The surface covered by this nanobody was a largely helical patch of a Bacillaceae 6-phospho-beta-glucosidase, where exposed nonpolar side chains lay among charged ones. Every structure and effect described here came from computational prediction, and none was measured.

Target sequence: MEVDFMKKAYGILYEIENLLRYSIEDTMSKEYGNDWFLKAPLTMKYQLYKKSFSSFYYHELISLIKGYPCFTTKFNSSAIIQLQETIPIRNKIAHCKALTQEEYDKLEVAHYATKMSVLSEVIIKLKNKMVYI

Starting nanobody: QVQLQESGGGLVQAGGSLRLSCAASGSGFSKKTLGWYRQAPGKQREFVAISSRTYTTAAGSVKGRFTISRDNAKNTVYLQMNSLEPEDTAVYYCNVLEGFDIYWGQGTQVTVSA

Co-folded model of the target and the binder:
């Protein structure tokens, strides 16, 4: 029971992080080009990153999304707050600590918000294509 | 696979109220995360409210006016919409998180006239 609960929690976290990485790569490359990891902070007059994007921690992915205006049409303020609430939950999972039901539910809400922010238009179009005349 | 059926949309004057319903098929409803999104003409889909087992939240723009609730015996989630404004005009979609996938209803039109 607790093992199955935590296996599901890990799976949710895994998908959230990978959806964030996908969205960052897709959005930033469209806005700043293929060299966005260098060009984006230069354009914004931010400090240059001192590590590769693949080395970013979970909280750094969230901070990146919050720090660049090109994400404001994809991630609304509710989605950002919901993601930020998962940072301590992610740390519990990473340290093999069990979640409370409330922590698990917050993780599910953030998962939902992430999918809606990254995939919502594609999902709607697929559903609507089921019925064509 | 889960099926969702929305009802309760329609035309209402500003200041009025509507209650949307979304009936879900399948087992385990009481443990599922269900929500409402809306899409106005020419706008992106917007989060409205979500209910999980122990947690509910609503978008800041509708907080205090809209309330999400559920009836586990009827496998139904509700959106009570009060103090409606013309900017609430949209297609309202029910959805459910099932495993790692989100399933959507067909939507119900809500139109708020001045």
């Amino acid at each position: 029971m607790e093992v199955d609960f935590m296996k599901k929690a890990y799976g949710i976290l895994y998908e959230i992080e990978n959806l964030l990485r996908y969205s960052i790569e897709d959005t930033m490359s469209k806005e700043y080009g293929n060299d966005w990891f260098l060009k984006a902070p230069l354009t914004m007059k931010y400090q240059l990153y001192k590590k590769s994007f693949s080395s970013f921690y979970y909280h750094e992915l969230i901070s990146l999304i919050k720090g660049y205006p090109c994400f404001t049409t994809k991630f609304n303020s509710s989605a950002i707050i919901q993601l930020q609430e998962t940072i301590p939950i992610r740390n519990k999972i990473a340290h093999c600590k069990a979640l409370t039901q409330e922590e698990y539910d917050k993780l599910e809400v953030a998962h939902y918000a992430t999918k809606m922010s990254v995939l919502s238009e594609v999902i709607i179009k697929l559903k609507n294509k089921m019925v064509y005349i | 696979q889960v099926q969702l059926q929305e009802s309760g949309g329609g035309l209402v004057q500003a200041g009025g109220s509507l209650r949307l319903s979304c009936a879900a098929s399948g087992s385990g409803f009481s443990k599922k995360t269900l929500g409402w999104y809306r899409q106005a003409p020419g706008k992106q889909r917007e989060f409205v409210a979500i209910s999980s087992r122990t947690y509910t939240t609503a978008a800041g723009s509708v907080k205090g006016r809209f309330t999400i609730s559920r009836d586990n015996a009827k496998n139904t989630v509700y959106l009570q919409m009060n103090s409606l404004e013309p900017e609430d005009t949209a297609v309202y979609y029910c959805n459910v998180l099932e495993g790692f996938d989100i399933y959507w209803g067909q939507g119900t039109q809500v139109t708020v006239s001045a």

Residues were numbered sequentially along each chain, not by an antibody scheme. At the start, the binder's CDR2 loop lay against target Gln101, Asp105, Lys106 and Val109, and CDR1 reached target Glu108. CDR3 and nearby framework residues covered target Tyr112, Lys115 and Met116.

The thing to know about the first candidate, Gly35Ala in CDR1, is that it left the predicted interaction about the same. Glycine had only grazed target Tyr112, whereas alanine rested against it, and binder Asp101 gained a salt bridge to target Lys127. These contacts brought no clear benefit, so the starting design remained the running best.

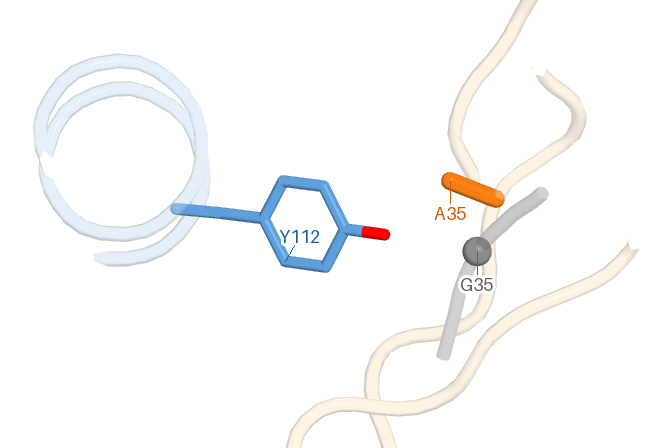
Gly35Ala beside target Tyr112, with the old side chain in gray, the new in orange and target residues in blue. Throughout, dashed lines are the polar contacts of just the one model drawn; some don't hold up in repeat predictions, and the text doesn't count them.

With Tyr103Asp in CDR3, predicted binding stayed put. Neither side chain had a lasting contact with the target, which probably explained why exchanging a ring for a charge mattered so little. Tyrosine was retained.

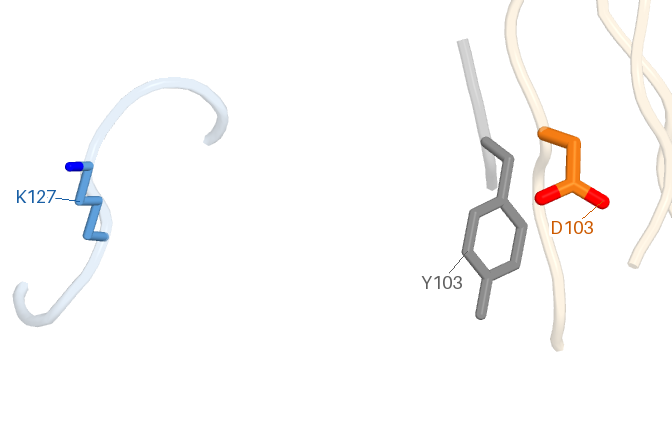
Tyr103Asp, shown with target Lys127.

Given Thr54Lys, Tyr55Lys and Ile102Ser, the binder was expected to bind far worse. In CDR2, Thr54 had hydrogen-bonded to target Asp105 and Tyr55 had lain against target Lys106 and Val109, while Ile102 in CDR3 had covered target Tyr112, Lys115 and Met116. The candidate could not be placed reliably, and no single replacement could be blamed.

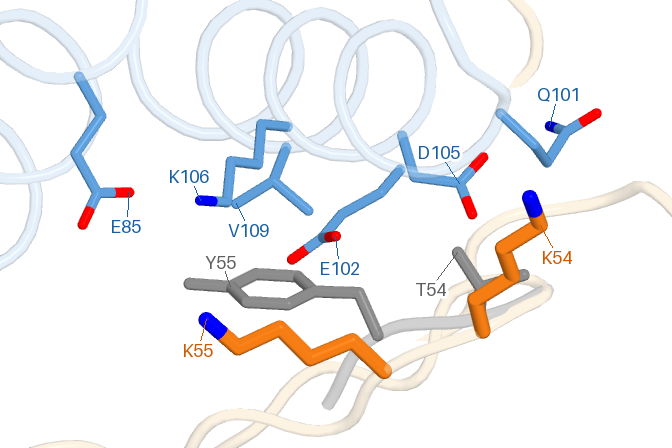
Thr54Lys and Tyr55Lys laid onto the earlier pose, near target Asp105, Lys106 and Val109.

Grafting Arg53Tyr, Tyr55His and Phe100Trp onto the running best greatly loosened its predicted grip. Binder Arg53 had touched target Gln101, and Phe100 in CDR3 had nestled among target Gly11, Ile12, Glu15 and His111. Tryptophan may have been too bulky there, but with three replacements and an uncertain pose, that remained a guess.

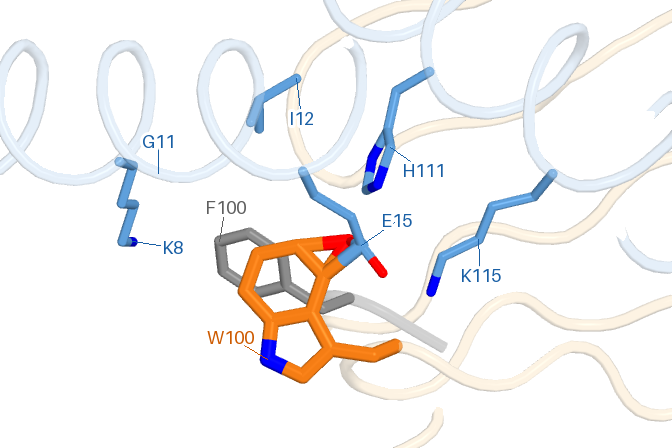
Phe100Trp among target Gly11, Ile12, Glu15 and His111.

The form carrying Gly35Leu, Arg53Leu and Tyr55Gln performed far worse than the running best in the prediction. It added bulk near target Tyr112 and altered the side chains that had met target Gln101, Lys106 and Val109. No dependable pose emerged to show which change mattered.

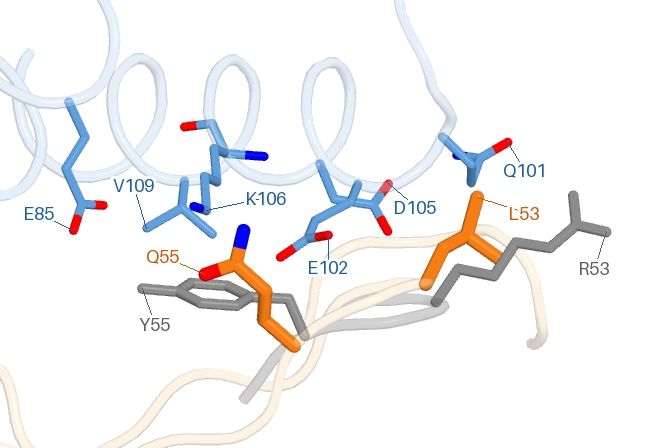
Arg53Leu and Tyr55Gln laid onto the earlier pose, near target Gln101, Lys106 and Val109.

I'd call Gly35Tyr with Ile50Met and Arg53Gln neutral for predicted binding. The new tyrosine leaned on target Tyr112 and the glutamine still met target Gln101, but methionine only brushed target Val109, where isoleucine had covered both Val109 and Tyr112. The pose shifted, and binder Phe47 left target Ser78. Gains and losses may have cancelled, and the candidate was set aside.

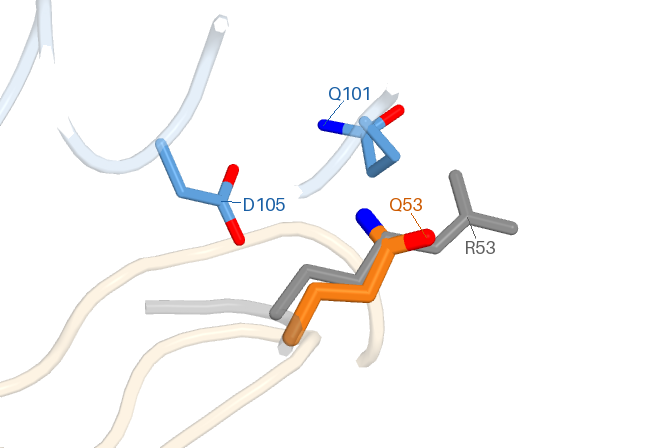
Arg53Gln beside target Gln101 and Asp105.

The thing to know about Tyr55Arg is that it left the modelled interaction essentially alone. Arginine formed a salt bridge with target Glu85, but also brought its positive charge close to target Lys106. Repulsion plausibly offset attraction, and the starting design still stood.

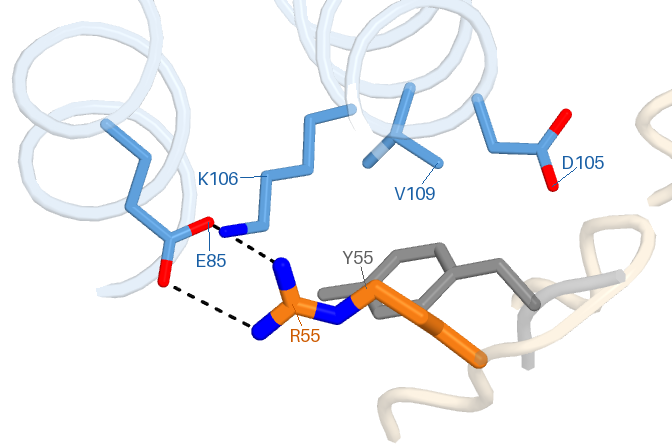
Tyr55Arg with target Glu85, Asp105, Lys106 and Val109.

With Gly35Trp, predicted binding went up. Where glycine had scarcely reached target Tyr112, the broad indole ring lay against both it and target Val109, probably burying more nonpolar surface. As the pose adjusted, binder Thr54 reached target Glu102, while binder Ile50 and Tyr55 lost touch with target Tyr112 and Val109, respectively. This candidate became the running best.

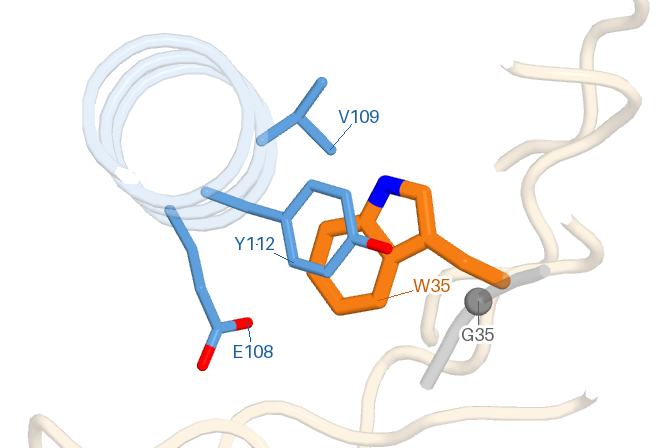
Gly35Trp with target Glu108, Val109 and Tyr112.

Given Ile102Val, the binder was predicted to bind worse. Isoleucine had contacted target Tyr112 and Met116. Valine, one carbon shorter, kept the first but traded the second for target Lys115 and Met130. Reaching the nonpolar Met116 side chain seemed to matter, and isoleucine stayed.

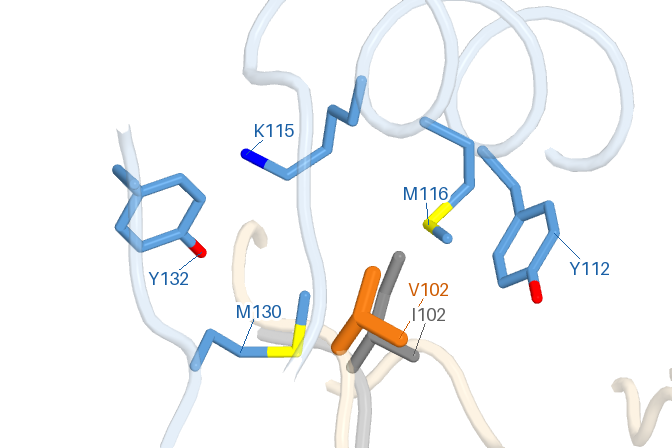
Ile102Val with target Tyr112, Lys115, Met116 and Met130.

Grafting Leu97Phe onto the running best sharply loosened its computed grip. This CDR3 leucine had sat against target His111, Tyr112 and Lys115, and with phenylalanine the binder had no trustworthy placement. The larger, stiffer side chain may not have fitted these particular surroundings.

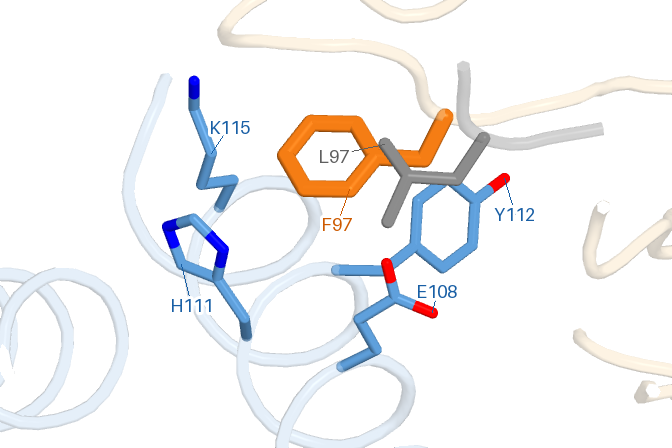
Leu97Phe with target Glu108, His111, Tyr112 and Lys115.

The form combining Trp35Gly, Ser52Ala and Ile102Val performed worse than the running best in the model. In a shifted pose, glycine gave up tryptophan's contacts with target Val109 and Tyr112, valine missed target Met116, and alanine stayed against target Asp105. The losses at binder positions 35 and 102 agreed with earlier candidates, but alanine's own effect could not be separated.

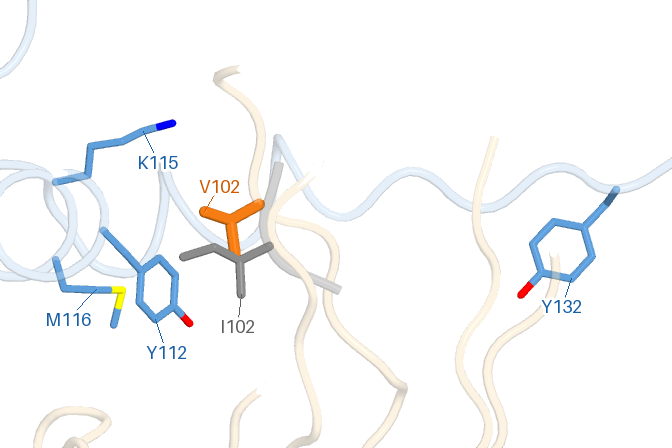
Ile102Val with target Tyr112, Lys115, Met116 and Tyr132.

I'd call Ser52Ala alone a winner for predicted binding. Both side chains rested on target Asp105, but with alanine, binder Arg53 gained a backbone hydrogen bond to that aspartate, and framework Gln44 bonded to the backbone of target Thr73. Removing the hydroxyl perhaps let CDR2 settle more comfortably. The running best now carried Gly35Trp and Ser52Ala.

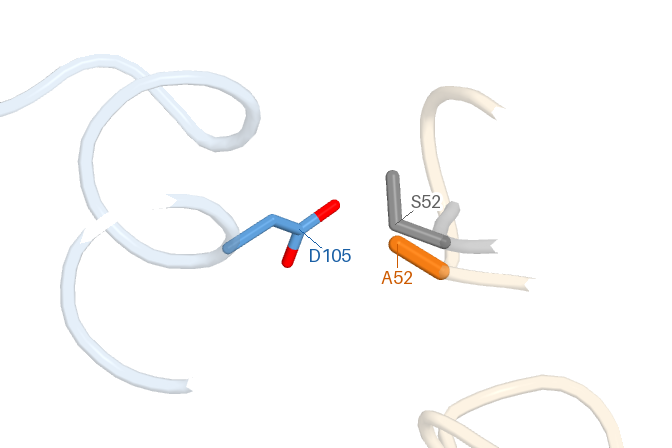
Ser52Ala beside target Asp105.

The thing to know about Trp35Leu with Tyr55Glu and Phe100Ala is that the combination greatly weakened the predicted interaction. It removed three aromatic side chains, including the one against target Gly11, Glu15 and His111, and put an acid where tyrosine had touched target Asp105. Lost packing and charge repulsion were both plausible, but the pose was too uncertain to tell.

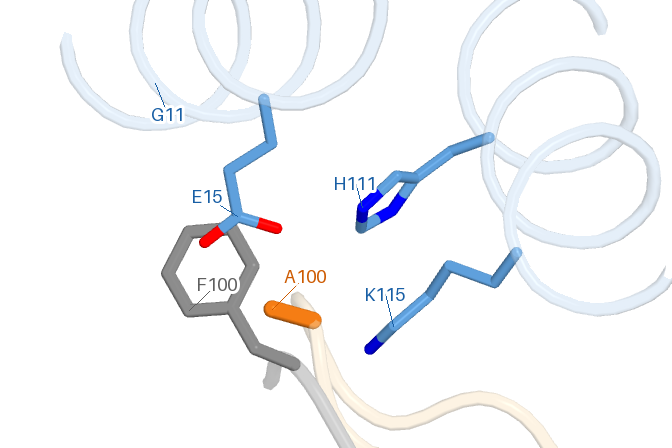
Phe100Ala with target Gly11, Glu15, His111 and Lys115.

With Trp35Phe, Leu97Trp and Tyr103Gln, computed binding went down steeply. Binder Trp35 and Leu97 had both pressed on target Tyr112, while binder Tyr103 had only skimmed target Met130. Crowding around Tyr112 was one possible cause, though no reliable pose was available to support it.

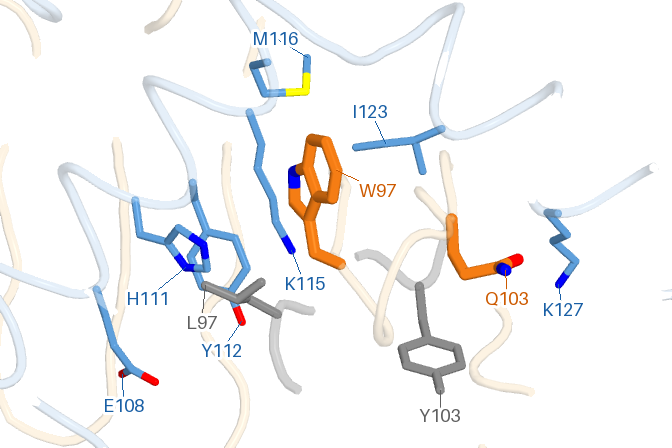
Leu97Trp and Tyr103Gln with target His111, Tyr112, Lys115 and Lys127.

Given Leu97Phe, now alongside Trp35 and Ala52, the binder was again expected to bind far worse. Phenylalanine kept leucine's contacts with target His111 and Tyr112 and added target Lys115, so the contacts did not explain the loss.

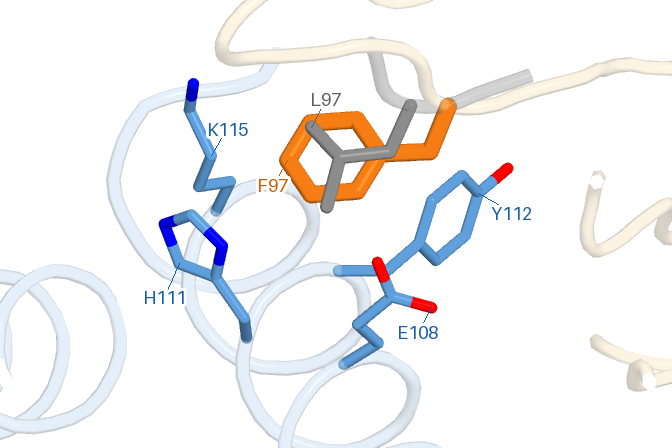
Leu97Phe near target His111, Tyr112 and Lys115.

Grafting Thr33Tyr, Thr54Arg and Tyr55Trp onto the running best loosened its modelled grip severely. Binder Thr33 and Thr54 had hydrogen-bonded to target Glu108 and Asp105, respectively. All three replacements added bulk and may have disrupted this close approach, but the candidate found no convincing pose.

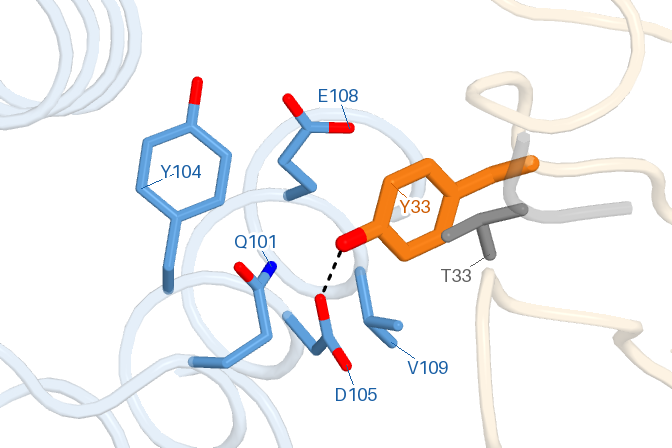
Thr33Tyr with target Tyr104, Asp105, Glu108 and Val109.

The form carrying Thr33Val, Trp35Ala and Leu97Phe was predicted to perform far better than the running best. Valine exchanged threonine's hydrogen bond to target Glu108 for packing against that residue and target Tyr112. Alanine kept contact with Tyr112 while releasing target Val109. The pose shifted, and phenylalanine lay across target Tyr112, Lys115, Met116 and Leu119, without leucine's contact to His111. Binder Ile50 returned to target Tyr112 and binder Tyr55 hydrogen-bonded to target Glu85 and Asp105, although the two bonds gained with Ser52Ala disappeared.

Leu97Phe had twice fared badly alongside binder Thr33 and Trp35, so shrinking residue 35 may have allowed a pose that suited the ring. Valine could also have contributed, and no candidate isolated these effects. All three replacements were kept.

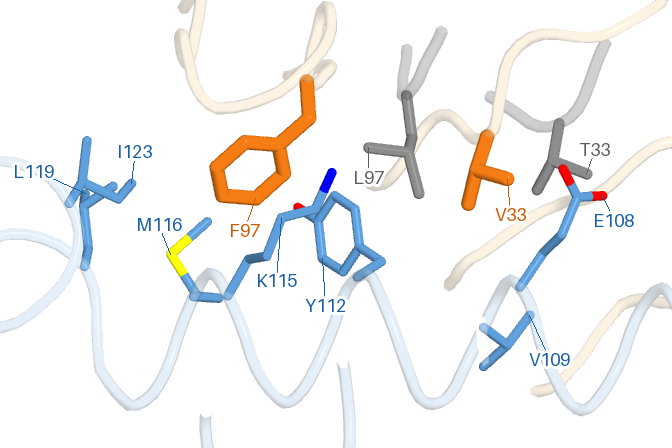
Leu97Phe and Thr33Val with target Glu108, Tyr112, Lys115, Met116 and Leu119.

The best design overall therefore carried Thr33Val, Gly35Ala, Ser52Ala and Leu97Phe. Its interface was modelled with confidence, and it was predicted to bind far better than the start.

Final nanobody: QVQLQESGGGLVQAGGSLRLSCAASGSGFSKKVLAWYRQAPGKQREFVAISARTYTTAAGSVKGRFTISRDNAKNTVYLQMNSLEPEDTAVYYCNVFEGFDIYWGQGTQVTVSA

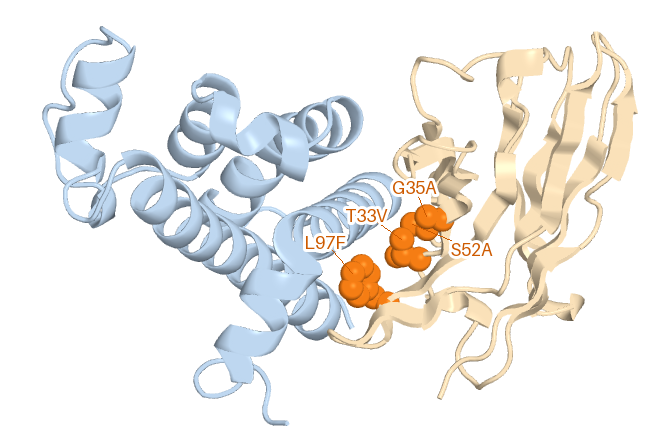
The final complex, with the target in pale blue, the binder in pale orange and the side chains that differ from the start as orange spheres.

Taken together, the predictions favored a fitted, mostly nonpolar cover over target Tyr112 and Met116. Binder Val33, Ala35, Tyr37, Ile50 and Phe97 surrounded the tyrosine, with Asn95 supplying a hydrogen bond, while binder Tyr37, Phe97, Ile102 and Trp104 met the methionine. Sizes appeared to need matching across the binder: tryptophan at 35 helped with leucine at 97, but phenylalanine at 97 was favored only together with Ala35 and Val33. Around target Asp105, the preferred binder had a small alanine at 52 and retained hydrogen-bonding Thr54 and Tyr55. It also kept aromatic Phe100 against target Glu15 and Leu19, although positions 54 and 100 were never varied alone.

The predictions argued against shortening binder Ile102, pairing large rings at 35 and 97, or replacing Tyr55 together with other contact residues. Extra contacts, even salt bridges, did not guarantee better predicted binding, and the largest gain came when the side chains facing target Tyr112 changed as a set.